# Antibody variants against a bacterial translational repressor

The target is the cytotoxic translational repressor of a bacterial toxin-antitoxin stability system.

Target sequence: MKPISYTRAAIKALQRMPANTSARIVGKIEAYAADPASQANNVKALKGRDGIRLRVGDWRVIMEDGVVLAVLEIGPRGGVYE

Starting antibody Fv, numbered sequentially along each chain: VH: QVQLQESGPGLVKPSETLSLTCTVSGFSLSDLFSHWVRQAPGKGLEWLGVINSGGLALYNTPFTSRLTISVDTSKNQFSLKLSSVTAADTAVYYCARDNFDDDYHWGQGTLVTVSS VL: EIVLTQSPDFQSVTPKEKVTITCRASQSVDSSLHWYQQKPDQSPKLLIKHASTLLSGIPSRFSGSGSGTDFTLTINSLEAEDAATYYCQQDYIYPLTFGQGTKLEIK

All structures and changes in binding are computed predictions, unconfirmed by measurement.

## 1. Light-chain L96->F

Light-chain L96->F, in CDR-L3, is expected to enhance affinity and becomes the running best. Leucine makes no lasting contact, whereas phenylalanine rests against target R8, plausibly because an aromatic face suits arginine's flat, charged group. Nearby, light-chain Y92 gains contact with target T7, and light-chain I93 with target S5 and Y6.

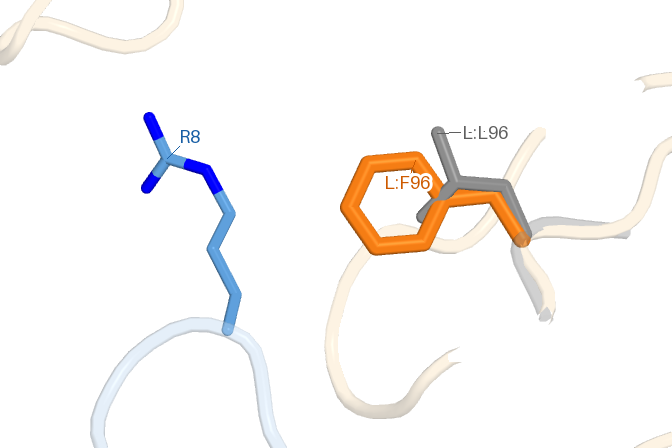
Light-chain L96->F beside target R8, with the old binder overlaid on the new pose, the old side chain gray, the new orange and the target blue. Only one of the repeated predictions is pictured each time, with dashes for its possible hydrogen bonds; only those that persist from model to model count as bonds in the text.

## 2. Light-chain Y94->E and F96->T

Light-chain Y94->E with F96->T gives a far poorer predicted binder. Together these CDR-L3 rings had covered target T7, R8 and I11. The mutant cannot be placed reliably, so lost aromatic packing is only a possible explanation.

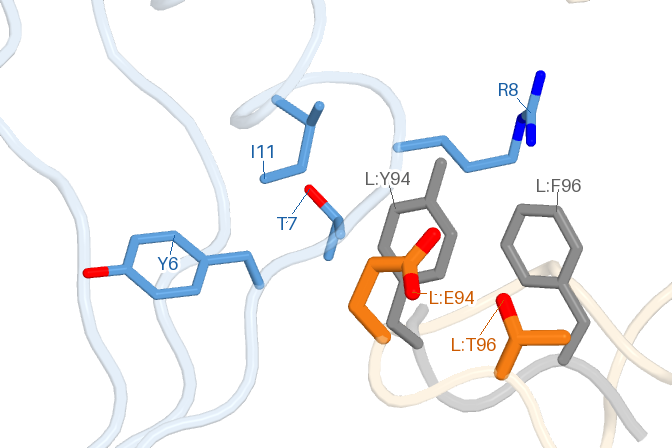
Light-chain Y94->E and F96->T with target Y6, T7, R8 and I11.

## 3. Heavy-chain F100->L, light-chain I93->S

Heavy-chain F100->L in CDR-H3, paired with light-chain I93->S in CDR-L3, scores far below the running best. Leucine only grazes target K12, where phenylalanine had rested. Serine retains target T7 but loses S5 and Y6. Thinner packing at either site could be responsible.

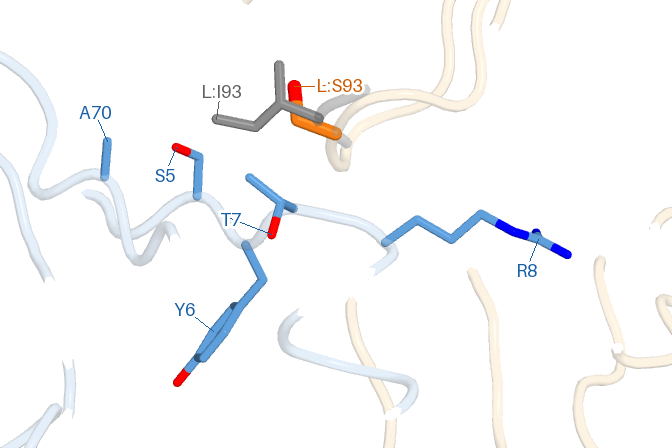
Light-chain I93->S with target S5, Y6, T7 and R8.

## 4. Heavy-chain L32->S and G54->H

Heavy-chain L32->S and G54->H yield a better predicted binder, and both are carried forward. Position 32, in CDR-H1, skims target Q15 before and after. In CDR-H2, histidine supplies contacts that glycine lacked, hydrogen-bonding to the backbone of target L14, Q15 and M17 and lying against Q15 and A19. Heavy-chain S30 and S53 also gain bonds to target Q15. Polar partners may suit this helix end, though neither mutation alone can be credited.

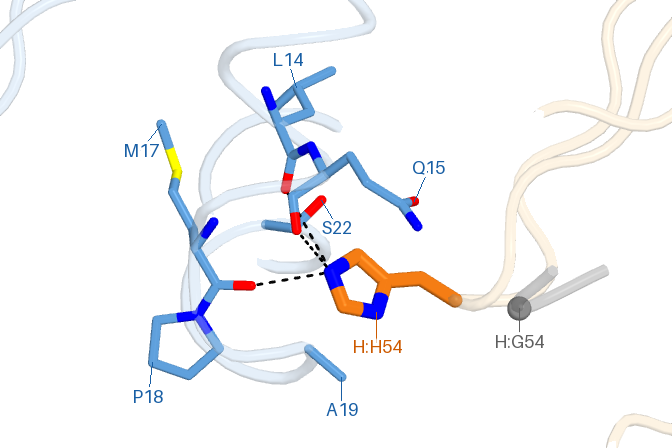
Heavy-chain G54->H with target L14, Q15, M17 and A19.

## 5. Heavy-chain F100->L, light-chain I93->S

On the new background, heavy-chain F100->L with light-chain I93->S scores about level with the running best, which stays in place after such ties. Serine's contacts are faint, but leucine now preserves phenylalanine's packing against target K12, Q15 and R16. The cost of this pair apparently depends on its surroundings.

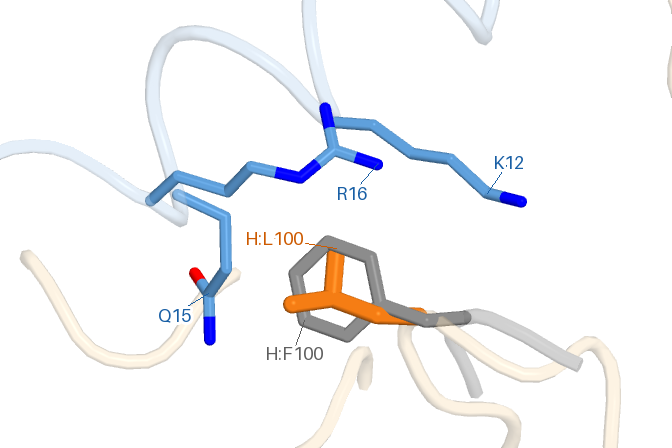
Heavy-chain F100->L with target K12, Q15 and R16.

## 6. Light-chain Y92->Q

Predicted affinity is essentially unchanged by light-chain Y92->Q. This CDR-L3 position bonds to target R8 backbone to backbone, which glutamine does too, so the ring seems dispensable.

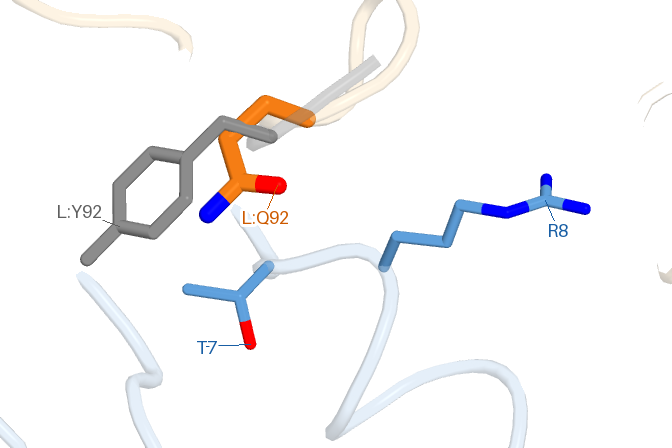
Light-chain Y92->Q beside target T7 and R8.

## 7. Heavy-chain L58->I, light-chain D91->S

Heavy-chain L58->I with light-chain D91->S makes a comparable predicted binder. In CDR-H2, isoleucine maintains the hydrophobic contact with target Y6 and I11. In CDR-L3, serine gives up a salt bridge to target R8, suggesting that this charge pair is not essential.

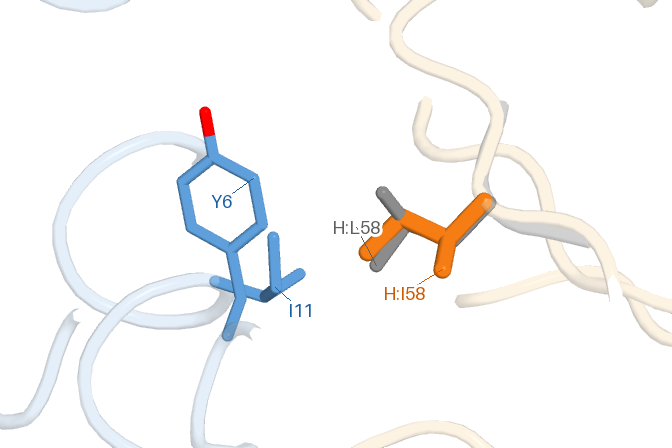
Heavy-chain L58->I beside target Y6 and I11.

## 8. Heavy-chain F33->S and N99->Y

The mutant carrying heavy-chain F33->S and N99->Y roughly ties the running best. In CDR-H1, serine exchanges ring contacts with target I11, K12 and Q15 for hydrogen bonds to Q15. In CDR-H3, tyrosine loses a backbone hydrogen bond to target R8 and merely brushes K12. New polar contacts may offset the losses.

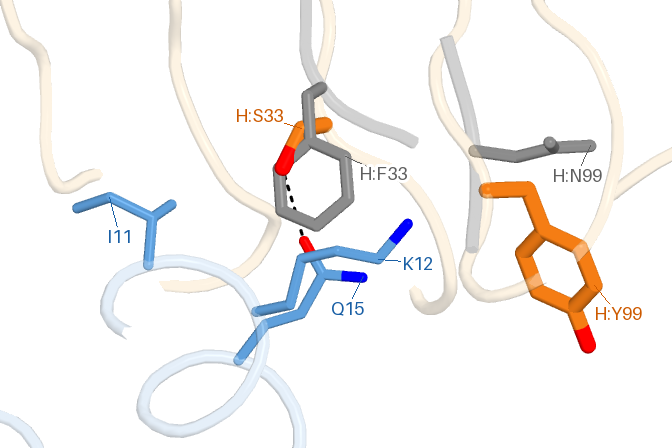
Heavy-chain F33->S and N99->Y with target I11, K12 and Q15.

## 9. Light-chain Y94->H

Light-chain Y94->H is expected to leave affinity much the same. Histidine loses tyrosine's packing against target T7, R8 and I11, but retains the backbone bonds to S5 and Y6 and adds side-chain contacts with both. Preserving that pairing with the target strand may matter more than the ring's identity.

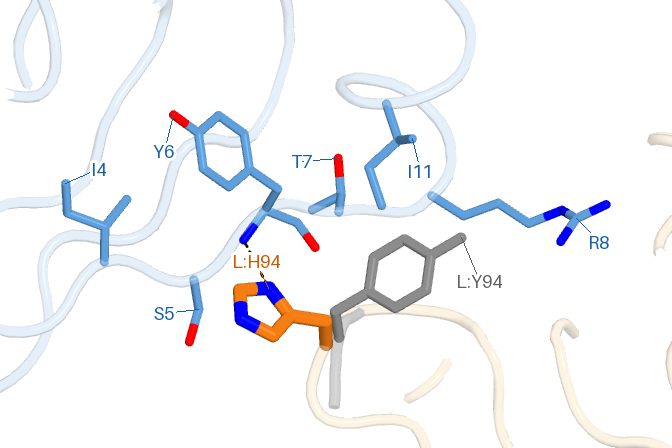
Light-chain Y94->H with target S5, Y6, T7, R8 and I11.

## 10. Light-chain D30->Y and F96->L

Together, light-chain D30->Y and F96->L score on a par with the running best. Position 30, in CDR-L1, has no persistent contact either way, while restoring leucine removes the ring from target R8. Either that ring matters less here or tyrosine compensates in a way the contacts do not show.

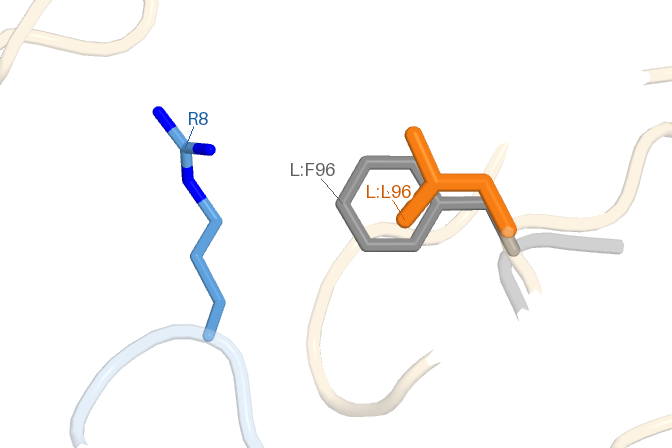
Light-chain F96->L beside target R8.

## 11. Heavy-chain S30->G, light-chain I93->V

Heavy-chain S30->G with light-chain I93->V is expected to reduce affinity sharply. Glycine keeps the CDR-H1 backbone bond to target Q15, and valine holds target T7 but loses Y6. Heavy-chain S53 and H54 also lose hydrogen bonds around target L14 and Q15. A more flexible loop, a shorter hydrophobic side chain or both could be the cause.

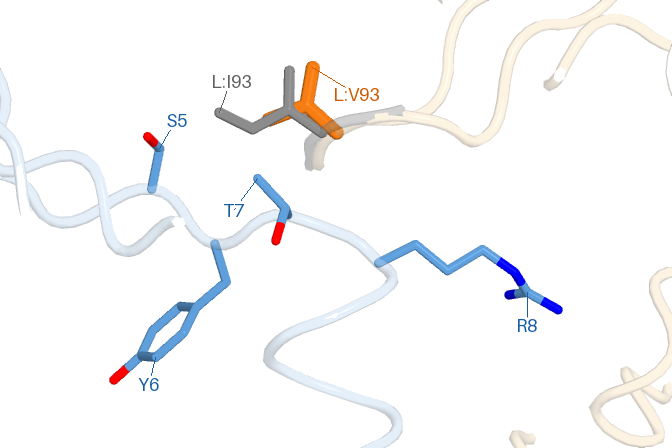
Light-chain I93->V with target S5, Y6, T7 and R8.

## 12. Heavy-chain F33->D and S53->T

Heavy-chain F33->D and S53->T make little difference to predicted binding. Aspartate scarcely reaches target I11, K12 and Q15, which the ring had covered, and threonine in CDR-H2 loses serine's bonds to Q15. Heavy-chain H54 gains contact with target S22, but the contacts do not readily explain this tolerance.

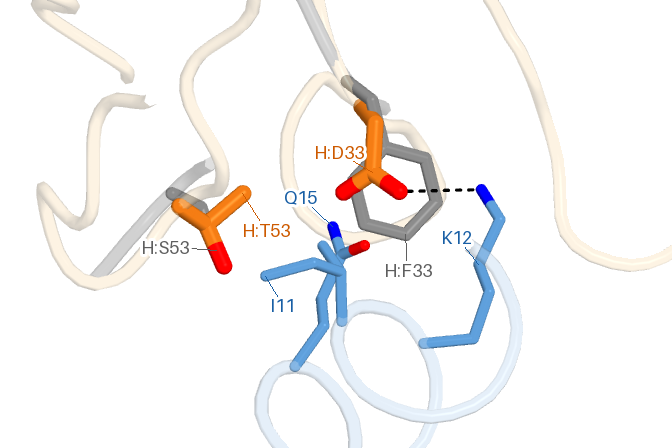
Heavy-chain F33->D and S53->T with target I11, K12 and Q15.

## 13. Heavy-chain H54->G

The reversion heavy-chain H54->G scores close to the running best. Histidine's bonds to the backbone of target L14, Q15 and M17 disappear, as does its contact with A19. These interactions therefore seem insufficient to explain mutant 4's gain, and heavy-chain S32 may contribute indirectly. The running best keeps histidine.

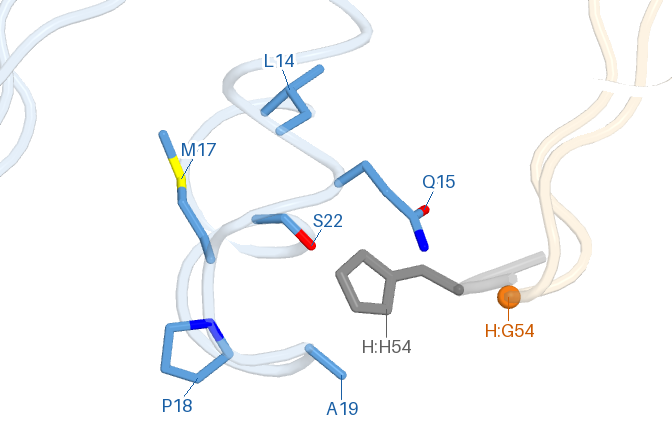
Heavy-chain H54->G with target L14, Q15, M17 and A19.

## 14. Heavy-chain N52->Q, light-chain Y92->D

Combining heavy-chain N52->Q with light-chain Y92->D produces a much poorer predicted binder. The CDR-H2 asparagine had hydrogen-bonded to target Q15, and the tyrosine's backbone to target R8. No dependable structure emerges for the mutant. Glutamine may be too long for its site, or aspartate may disturb CDR-L3 where a neutral replacement was tolerated.

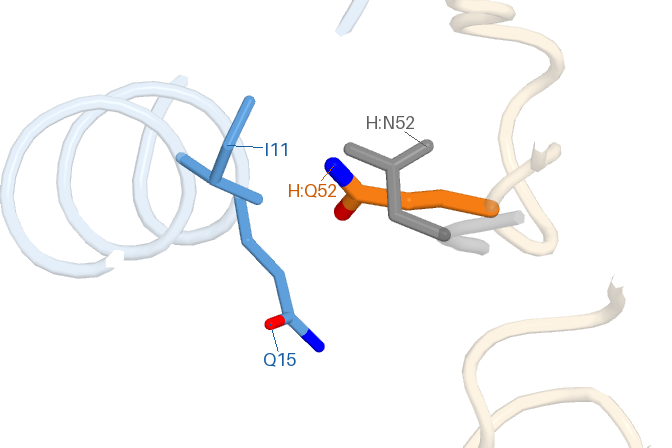
Heavy-chain N52->Q with target I11 and Q15.

## 15. Heavy-chain D98->S, light-chain D30->Y

Heavy-chain D98->S with light-chain D30->Y scores above the running best and replaces it. Serine surrenders a CDR-H3 salt bridge to target R8, and neither new residue makes lasting contact. However, light-chain S32 and D91 gain hydrogen bonds to target R8, and light-chain Y92 meets target T7. The arginine may settle more favorably against the light chain, though the mutations' roles cannot be separated.

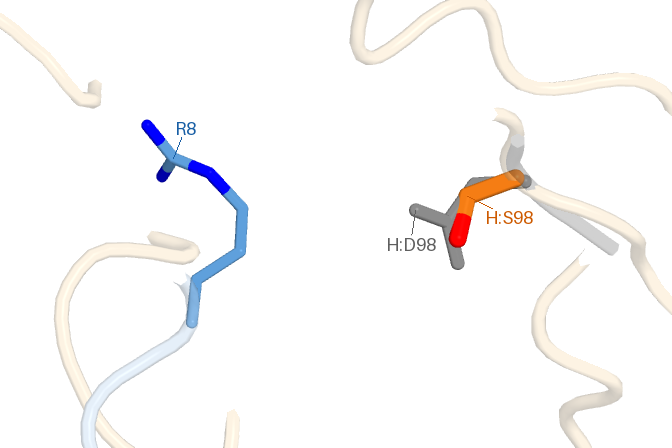
Heavy-chain D98->S beside target R8.

## 16. Heavy-chain S30->F, light-chain D91->I

Expected affinity holds steady with heavy-chain S30->F and light-chain D91->I. Phenylalanine keeps the backbone bond to target Q15. Isoleucine loses the salt bridge to target R8 while retaining packing and a backbone bond, again suggesting that charge is optional here.

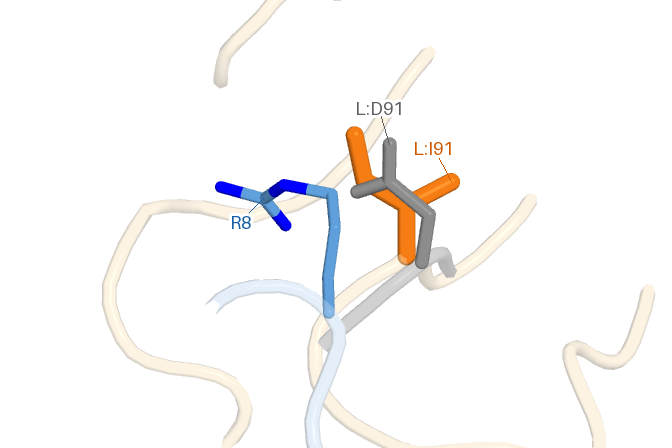
Light-chain D91->I beside target R8.

## 17. Heavy-chain S32->Q

Heavy-chain S32->Q gives a roughly equivalent predicted binder. Serine only brushes target Q15 and glutamine finds no stable partner on the target, consistent with a peripheral position.

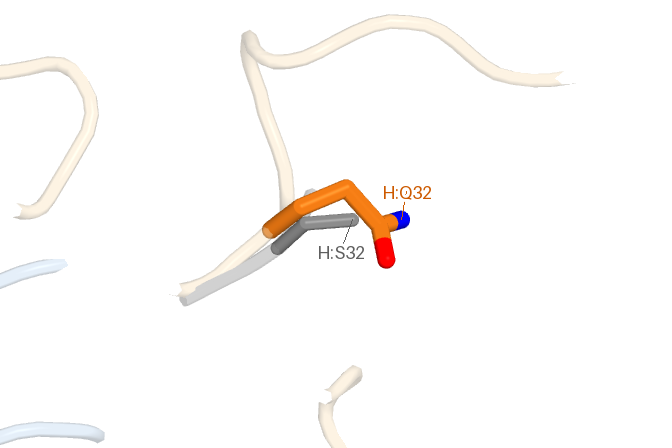
Heavy-chain S32->Q, with no target residue near enough to draw.

## 18. Light-chain S32->R and I93->R

Light-chain S32->R and I93->R are expected to reduce affinity and are not kept. In CDR-L1, a hydrogen bond to target R8 gives way to close contact between positive charges. In CDR-L3, arginine keeps target S5 but loses T7. Heavy-chain D102 also loses its salt bridge to target K12. Repulsion is a plausible contributor, although neither mutation is tested alone.

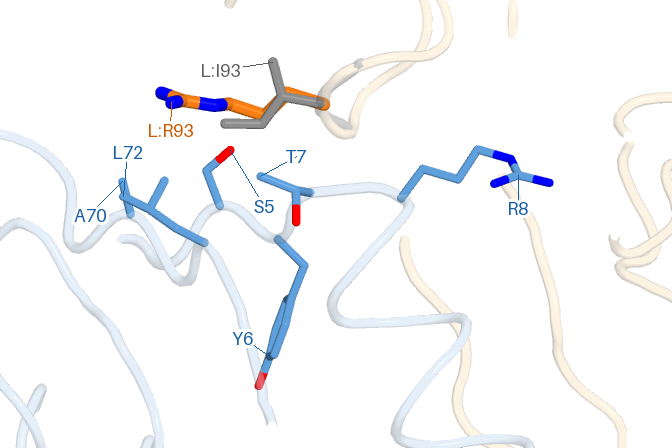
Light-chain I93->R with target S5, Y6, T7 and R8.

## What the target favors

The overall best is mutant 15, a far better predicted binder than the start, with a confidently modelled interface. It carries heavy-chain L32->S, G54->H and D98->S, and light-chain D30->Y and L96->F.

Final sequence: VH: QVQLQESGPGLVKPSETLSLTCTVSGFSLSDSFSHWVRQAPGKGLEWLGVINSHGLALYNTPFTSRLTISVDTSKNQFSLKLSSVTAADTAVYYCARSNFDDDYHWGQGTLVTVSS VL: EIVLTQSPDFQSVTPKEKVTITCRASQSVYSSLHWYQQKPDQSPKLLIKHASTLLSGIPSRFSGSGSGTDFTLTINSLEAEDAATYYCQQDYIYPFTFGQGTKLEIK

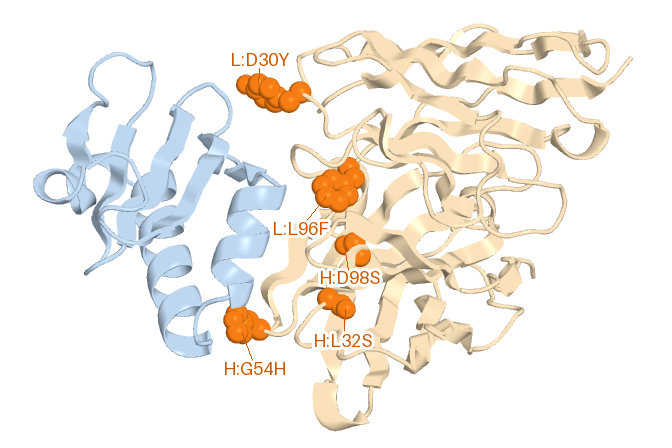
The whole final complex, with the target pale blue, the binder pale orange and side chains that differ from the start as orange spheres.

Along target S5 to R8, the predictions favor backbone pairing through light-chain positions 92 and 94. Tyrosine or glutamine serves at the former, and tyrosine or histidine at the latter. Isoleucine is the safest choice between them, although its replacements are only tested in pairs. Target R8 appears best accommodated by an aromatic ring at light-chain 96 and a small polar residue at light-chain 32. It forms salt bridges with light-chain D91 and heavy-chain D102, but not every acidic partner is needed.

Along the target helix from I11 to R16, the favored design places a bulky hydrophobic residue at heavy-chain 100, an aliphatic one at heavy-chain 58, and heavy-chain N52 as a hydrogen-bond partner for target Q15. Heavy-chain positions 33, 53 and 54 add contacts yet tolerate substitution.

The predictions argue against positive charge beside target R8 and against removing both rings at light-chain 94 and 96. They also disfavor heavy-chain N52->Q with light-chain Y92->D, and heavy-chain S30->G with light-chain I93->V, however conservative that last pair looks.